# Shaping a minibinder against a fungal AAA+ ATPase

The target is an AAA+ ATPase domain-containing protein from leotiomyceta, possibly a single domain of it: MESALAPAPSSTPKPLPIIHLNGFPGTGKLTIARALQQQIGACCRLVHNHLLINPADAVLHRSEAGYQDLRRAIRGAIFASLAHSPASHRFAYVFTDFQSTDSIGSAVCAEYLAAARARGAALVSVVVHCDEATNLARLQAGDREAHHKIIDPDLLLMFRRGTQIHRFDEPGVMSLDIDVANLSAVEAAKGILEHLLRVCPELEDEITVAKDC

The starting design is a 73-residue minibinder: MKRTIEFKNKDFKFKIEVKDGKAVVERLDEATGKVLKKSNLDKKAAKSFLKTVMEYADNGKLDGFKETYEDDD

Co-folded model of the target and the binder:
Amino acid sequence: MESALAPAPSSTPKPLPIIHLNGFPGTGKLTIARALQQQIGACCRLVHNHLLINPADAVLHRSEAGYQDLRRAIRGAIFASLAHSPASHRFAYVFTDFQSTDSIGSAVCAEYLAAARARGAALVSVVVHCDEATNLARLQAGDREAHHKIIDPDLLLMFRRGTQIHRFDEPGVMSLDIDVANLSAVEAAKGILEHLLRVCPELEDEITVAKDC
Amino acid sequence: MKRTIEFKNKDFKFKIEVKDGKAVVERLDEATGKVLKKSNLDKKAAKSFLKTVMEYADNGKLDGFKETYEDDD
Repeated sequence: MESALAPAPSSTPKPLPIIHLNGFPGTGKLTIARALQQQIGACCRLVHNHLLINPADAVLHRSEAGYQDLRRAIRGAIFASLAHSPASHRFAYVFTDFQSTDSIGSAVCAEYLAAARARGAALVSVVVHCDEATNLARLQAGDREAHHKIIDPDLLLMFRRGTQIHRFDEPGVMSLDIDVANLSAVEAAKGILEHLLRVCPELEDEITVAKDC
Repeated sequence: MKRTIEFKNKDFKFKIEVKDGKAVVERLDEATGKVLKKSNLDKKAAKSFLKTVMEYADNGKLDGFKETYEDDD
């Protein structure tokens, strides 16, 4: 009988969490994720969404038959490694994502939860959001503000208003909603790290070990 | 190479033509087909905008989504 009363052996620490950073395009997810990775250090690895998309895009266009199956197979291989490769268990993994409540988005989110459960690790759900005006401005901004007025705002609003971001409601998922409208990426990352340290005490020990490498 | 992306909602059709990394974006009246707005995006704006469009397409949020590629002299 595995017992919560017995401490885990020191040679098999709890696997570090899978962190799902979800939200609309243009909320600064990747910039926040990179800041978070820097704040955690070498025991955190970043799997941003394009690392999962680009191999599929190299093989199939989105309208071609089998595209979604290929996307699923690529995620499945990575999740199998997170679940079963002991070398991965000493790292926390931040995934950036954009998943909504539709059938595809719900299925993808279920895969993350299944991977965390098979890994024996926490799933930490972070939903990044901001108001429509801020999101619209960020979507249109490049290095130059002139781009802001070229793109039809009705088109950008159509994207957002038709979509609801997926939120986990399963027991045991450690959730944080964070409004980033008035936060820098560094400030948002600090808030996420504070949440992580509160809900994943195993991470604090591994931060110290990773620094000794 | 010319890449064309189309999608719609109840009121509008959208057509995006990408050539040489630049994009022309049109919003059309769904019922009449009249062009209601046309935007010309330089390479930088087109890259950023298309990244957003494809993220929504990947999530299945663009009704009537079509993408074609044509050789272009």

The target's site includes a helix carrying L155, M158 and F159, flanked by acidic D152 and D154. Nearby loops supply P25 and F98, along with the more polar H61, R62 and D102. The binder presents a sheet and its first helix to this surface.

All structures and outcomes here are predictions, with no affinity measurements behind them. Each variant is made from, and compared with, the best design so far, and substitutions always name binder residues.

## The sheet and the first helix

What does N9T+K37A+S39K do in strands 1 and 4? It ranks worse, and no reliable pose emerges. Originally, N9 rests on target M158 and K37 on target D152. Removing those contacts may matter, but the cause cannot be traced to one substitution.

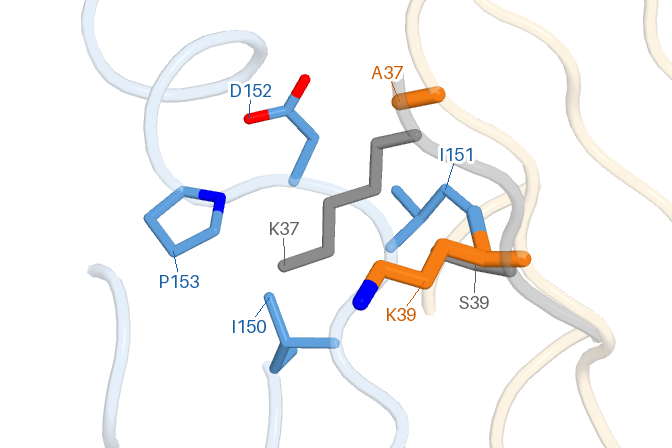
S39K and K37A near target I150, I151, D152 and P153, with old side chains gray, new ones orange and target residues blue, as in all close-ups. Here and below, any dashes link polar atoms that lie close in one sampled model; the discussion ignores those that don't recur across predictions.

How does K44R+K51S+Y69S, in the first helix and strand 5, compare? It ranks about the same. R44 loses the lysine's salt bridge to target D143, and S69 leaves target H61, while binder E55 gains a salt bridge to target K29. The lost contacts may be dispensable, or offset by the gain.

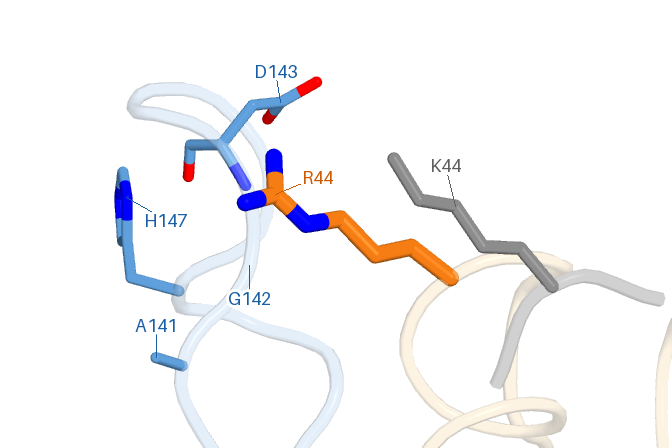
K44R beside target A141, G142, D143 and H147.

What about N9F+S39D, in strands 1 and 4? This variant is predicted to bind far better and becomes the best design so far. Where asparagine reached only target M158, phenylalanine also covers F159 and G162, plausibly burying more nonpolar surface. D39 meets target L155, despite lying near the like-charged D152. The pose shifts, and binder K10 now hydrogen-bonds to the backbone of target G162. Neither substitution is tested alone, so they share the credit.

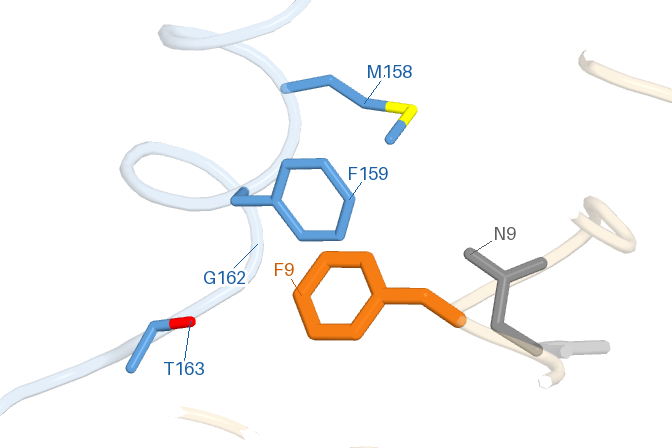
N9F against target M158, F159, G162 and T163, with the old binder laid onto the new pose.

How does F9Y+L41F fare in the same strands? It ranks worse. Y9 keeps the ring's contacts and adds hydrogen bonds to target T163 and the backbone of F159 and G162. F41 reaches target I151 and L155, where leucine had no stable contact. These gains do not explain the decline, though burying a hydroxyl or fitting a larger ring can carry a cost.

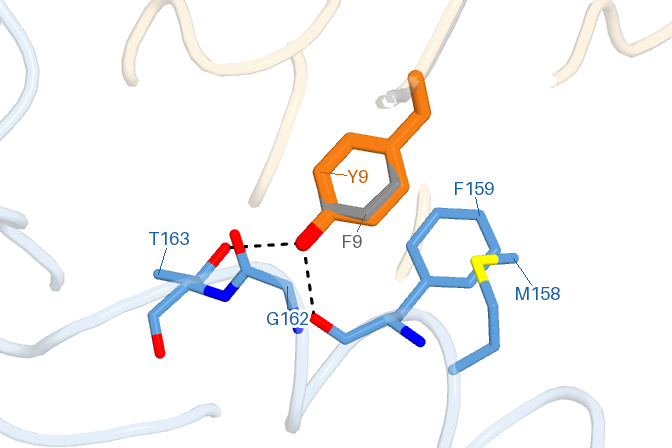
F9Y with target M158, F159, G162 and T163.

What follows from F7L+K37A+E55Q, spanning sheet and helix? The variant is predicted to bind worse. L7 still touches target F159 and Q55 still touches target P25, but A37 gives up the salt bridge to target D152. That lost charge pair is a plausible cause, though not an isolated one.

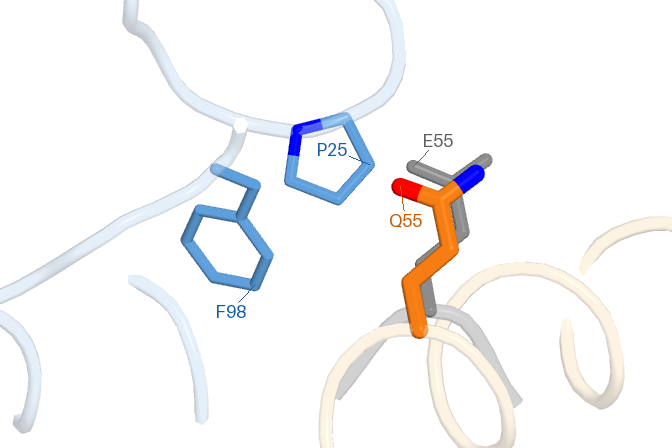
E55Q near target P25 and F98.

## Strand 3 and its surroundings

What happens with R27A alone, in strand 3? It ranks far worse, with no dependable pose. The arginine only grazes target D154, L155 and M158, so its contacts hardly explain so large a drop. In this design, its charge or length may help settle the sheet against the target.

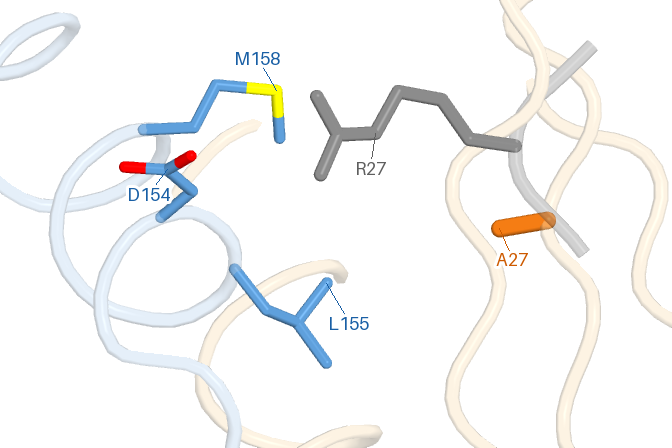
R27A near target D154, L155 and M158, with the variant laid onto the earlier design's pose.

And R27F, at the same position? It is predicted to bind worse. The ring lies against target L155 and M158 more fully than arginine does, but binder F49 loses L155, and binder K61 loses its packing against target Q99 and S100. A local gain seems to come at the expense of fit elsewhere.

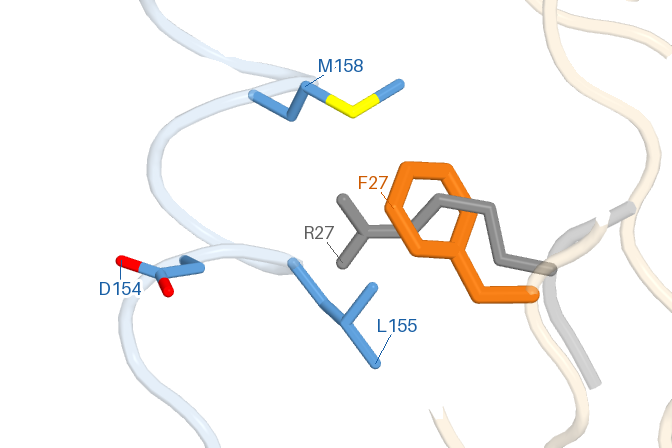
R27F beside target D154, L155 and M158.

## Around the target's M158 helix

How does F49Q+E55Y+E67R, in the first helix and strand 5, turn out? It ranks worse. F49 lies against target L155, L156 and F159, whereas polar Q49 keeps only L156. Y55 adds contacts with target H50 and F98 and a hydrogen bond to target N49, but R67 brings positive charge near target R62. Thinner hydrophobic packing and repulsion could both contribute.

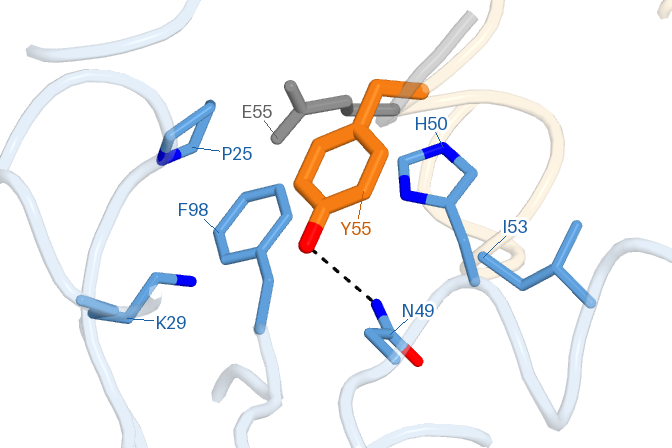
E55Y among target P25, K29, N49, H50, I53 and F98.

What does K10L+R27I+E67T bring to a loop and strands 3 and 5? The variant is predicted to bind far worse. L10 still touches target G162 but lacks the hydrogen bond to its backbone. I27 rests on target L155, and T67, like the glutamate, only brushes target S63. Binder Y56 also loses its hydrogen bond to the backbone of target F159, so the harm may be spread out.

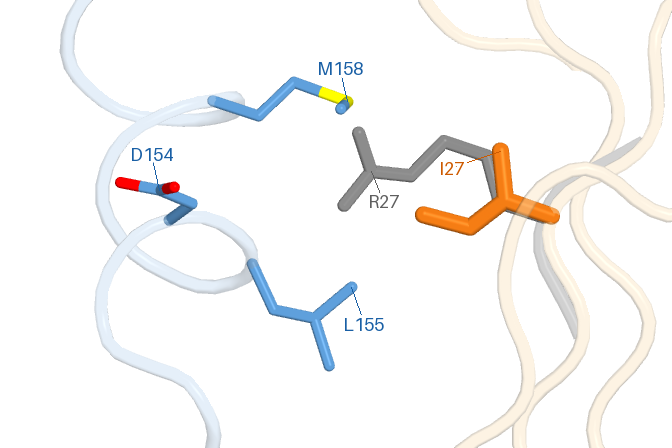
R27I near target D154, L155 and M158.

Where does F9L+A45L, in strand 1 and the first helix, land? It ranks far worse. L9 retains target M158 and F159 but falls short of G162, and binder K10 loses its hold there too. L45 contacts target K149 and I150 instead of the alanine's I151. A smaller residue at one spot and a larger one at the other may unseat the binder.

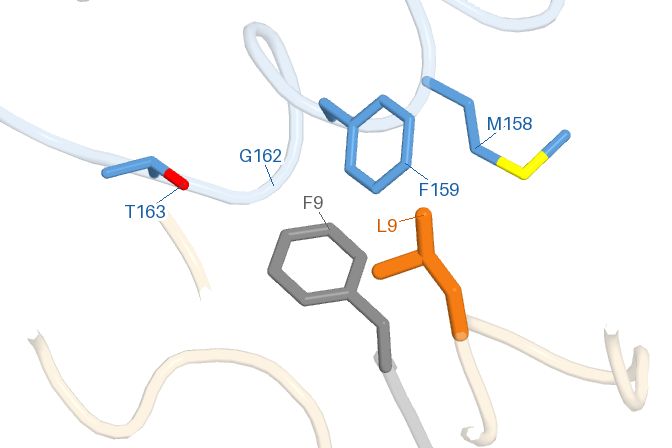
F9L with target M158, F159, G162 and T163.

What is the effect of L41W, in strand 4? It is predicted to bind worse. Tryptophan reaches target I151 and L155, which leucine does not steadily touch. The contacts give no reason for the loss, but this echoes the F41 variant and suggests that a large ring fits poorly here.

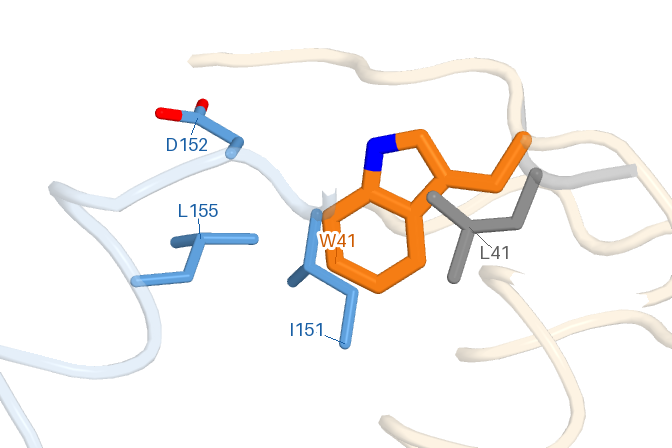
L41W beside target I151, D152 and L155.

What does the loop substitution K10L do by itself? It ranks worse. Leucine stays against target G162 but cannot donate a side-chain hydrogen bond to its backbone, a likely cost. Binder K44 also loses its salt bridge to target D143. The drop is smaller than with K10L+R27I+E67T, suggesting that the other substitutions added harm there.

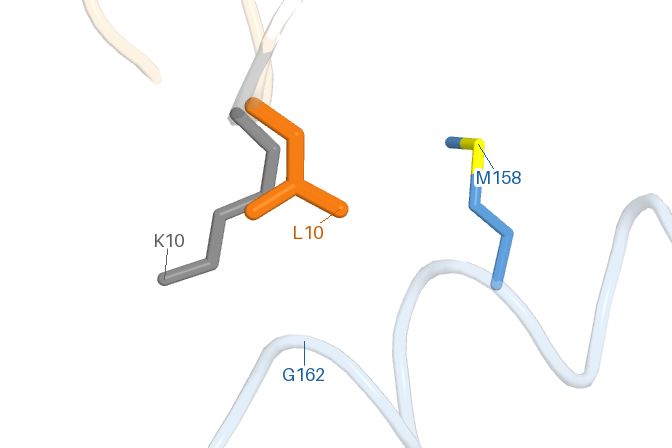
K10L near target M158 and G162.

How does F14W+D39G, in strands 2 and 4, compare? It is predicted to bind worse. W14 adds target L155 to the phenylalanine's M158 and F159, while G39 and binder F49 largely or wholly let go of L155. The larger ring may crowd its neighbours, or glycine may loosen the strand.

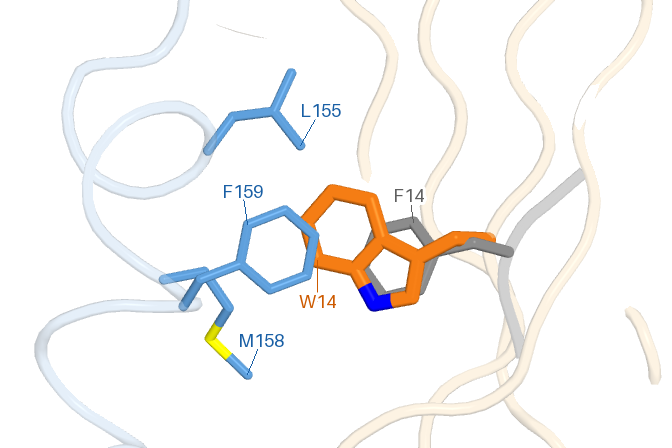
F14W against target L155, M158 and F159.

What about F7N, in strand 1? It ranks worse. Phenylalanine lies against target F159, while asparagine makes no lasting contact. This single substitution suggests that F159 needs a nonpolar partner here.

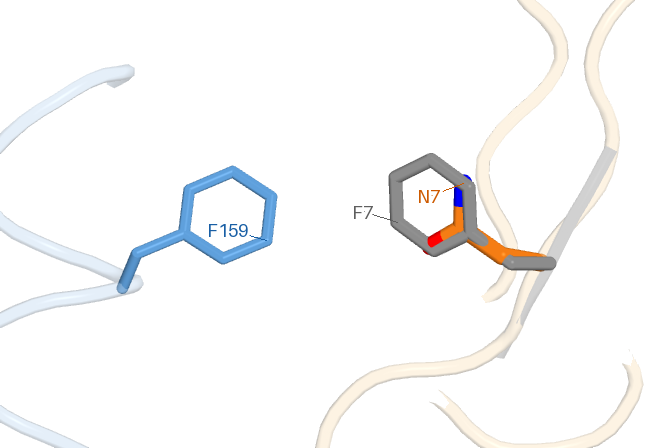
F7N near target F159.

## The rim of the interface

What does F12K do in strand 2? It is predicted to bind better and is carried forward. Lysine touches target M158 just as phenylalanine did, and binder R27 now rests on target L155. The contacts do not clearly explain the gain, though lysine's carbon chain may supply enough packing while its charged tip faces water.

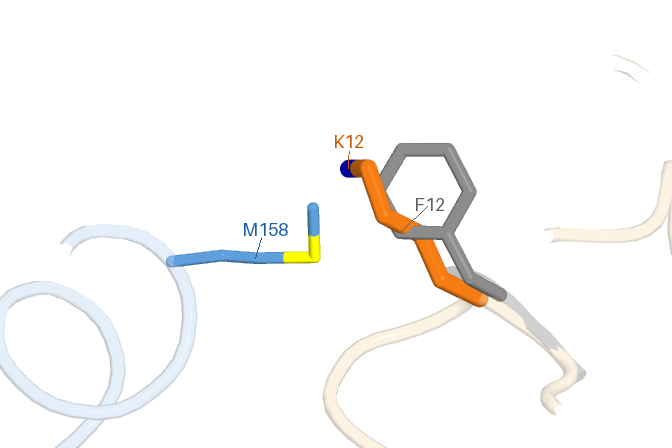
F12K beside target M158.

How does E67F fare in strand 5? It ranks worse. Glutamate only skims target S63, and the ring does little more at S63 and H61. It probably leaves nonpolar surface exposed while removing a negative charge from the neighbourhood of target R62.

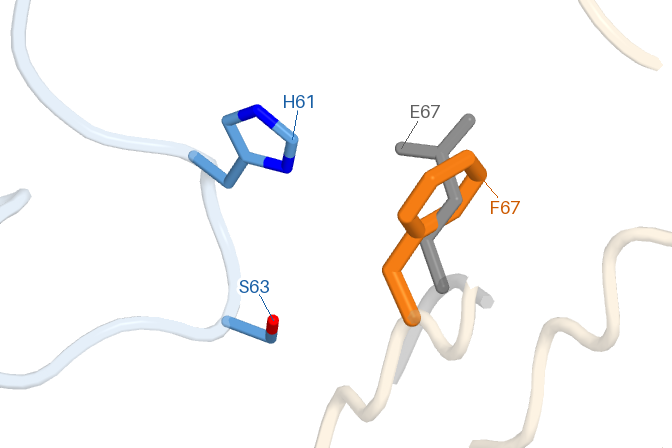
E67F near target H61 and S63.

What comes of K37E+T52V+E67F, across sheet and helix? The variant is predicted to bind worse. V52 sits more firmly on target L139 than threonine, and F67 meets target H61. However, E37 turns a salt bridge with target D152 into a like-charge pairing. Repulsion is a plausible cost, although E67F also ranks worse alone.

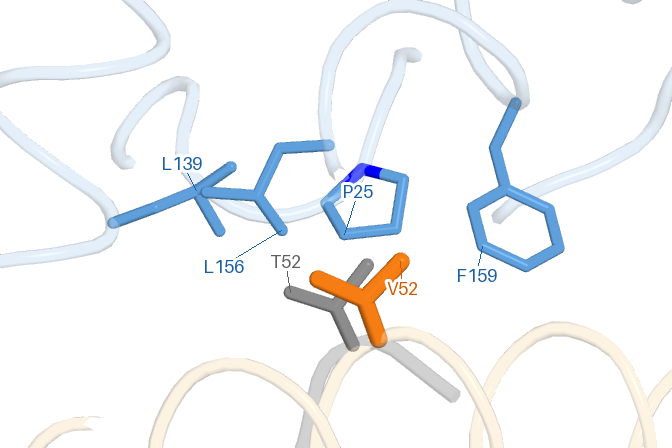
T52V among target P25, L139, L156 and F159.

And V24I+R27A+K44E, in strand 3 and the first helix? It ranks better and becomes the best design so far. Position 24 has no steady target contact before or after, and E44 eases away from target A141. A27 keeps target M158 but gives up L155 and the salt bridge to D154, both of which binder K37 takes over. That handover may explain why R27A, so costly alone in an earlier design, is tolerated here. Binder K10 loses its hydrogen bond, and no single substitution can claim the gain.

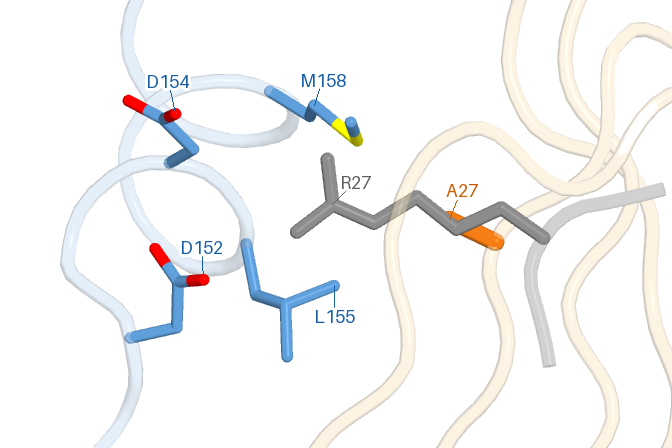
R27A near target D152, D154, L155 and M158.

## What the target wants

The best design overall carries N9F+F12K+V24I+R27A+S39D+K44E. It ranks far better than the start, with a confidently predicted interface: MKRTIEFKFKDKKFKIEVKDGKAIVEALDEATGKVLKKDNLDKEAAKSFLKTVMEYADNGKLDGFKETYEDDD

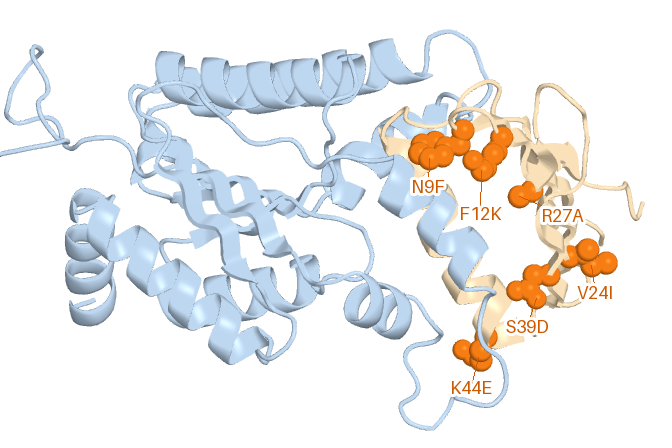
The final complex, with the target pale blue, the binder pale orange and side chains that differ from the start as orange spheres.

The predictions favor a hydrophobic cluster around target M158 and F159, built from phenylalanines at binder positions 7, 9, 14 and 49. Binder Y56 extends it to target P25 and F98. At the rim, they favor lysine over leucine at position 10 and over phenylalanine at 12.

Complementary charges frame this core. Binder K37 pairs with target D152 and D154, D39 with target K149, D58 with target R62, and K61 with target D102, although D58 and K61 are never varied. Position 27 depends on context: alanine is tolerated in a design where K37 covers target D154.

The predictions disfavor a small polar residue at 7, a large ring at 41 and phenylalanine at 67. Variants that remove or reverse the charge at 37, or replace F9, F14 or F49, also rank worse, though always alongside other substitutions. Extra contacts alone do not ensure better predicted binding.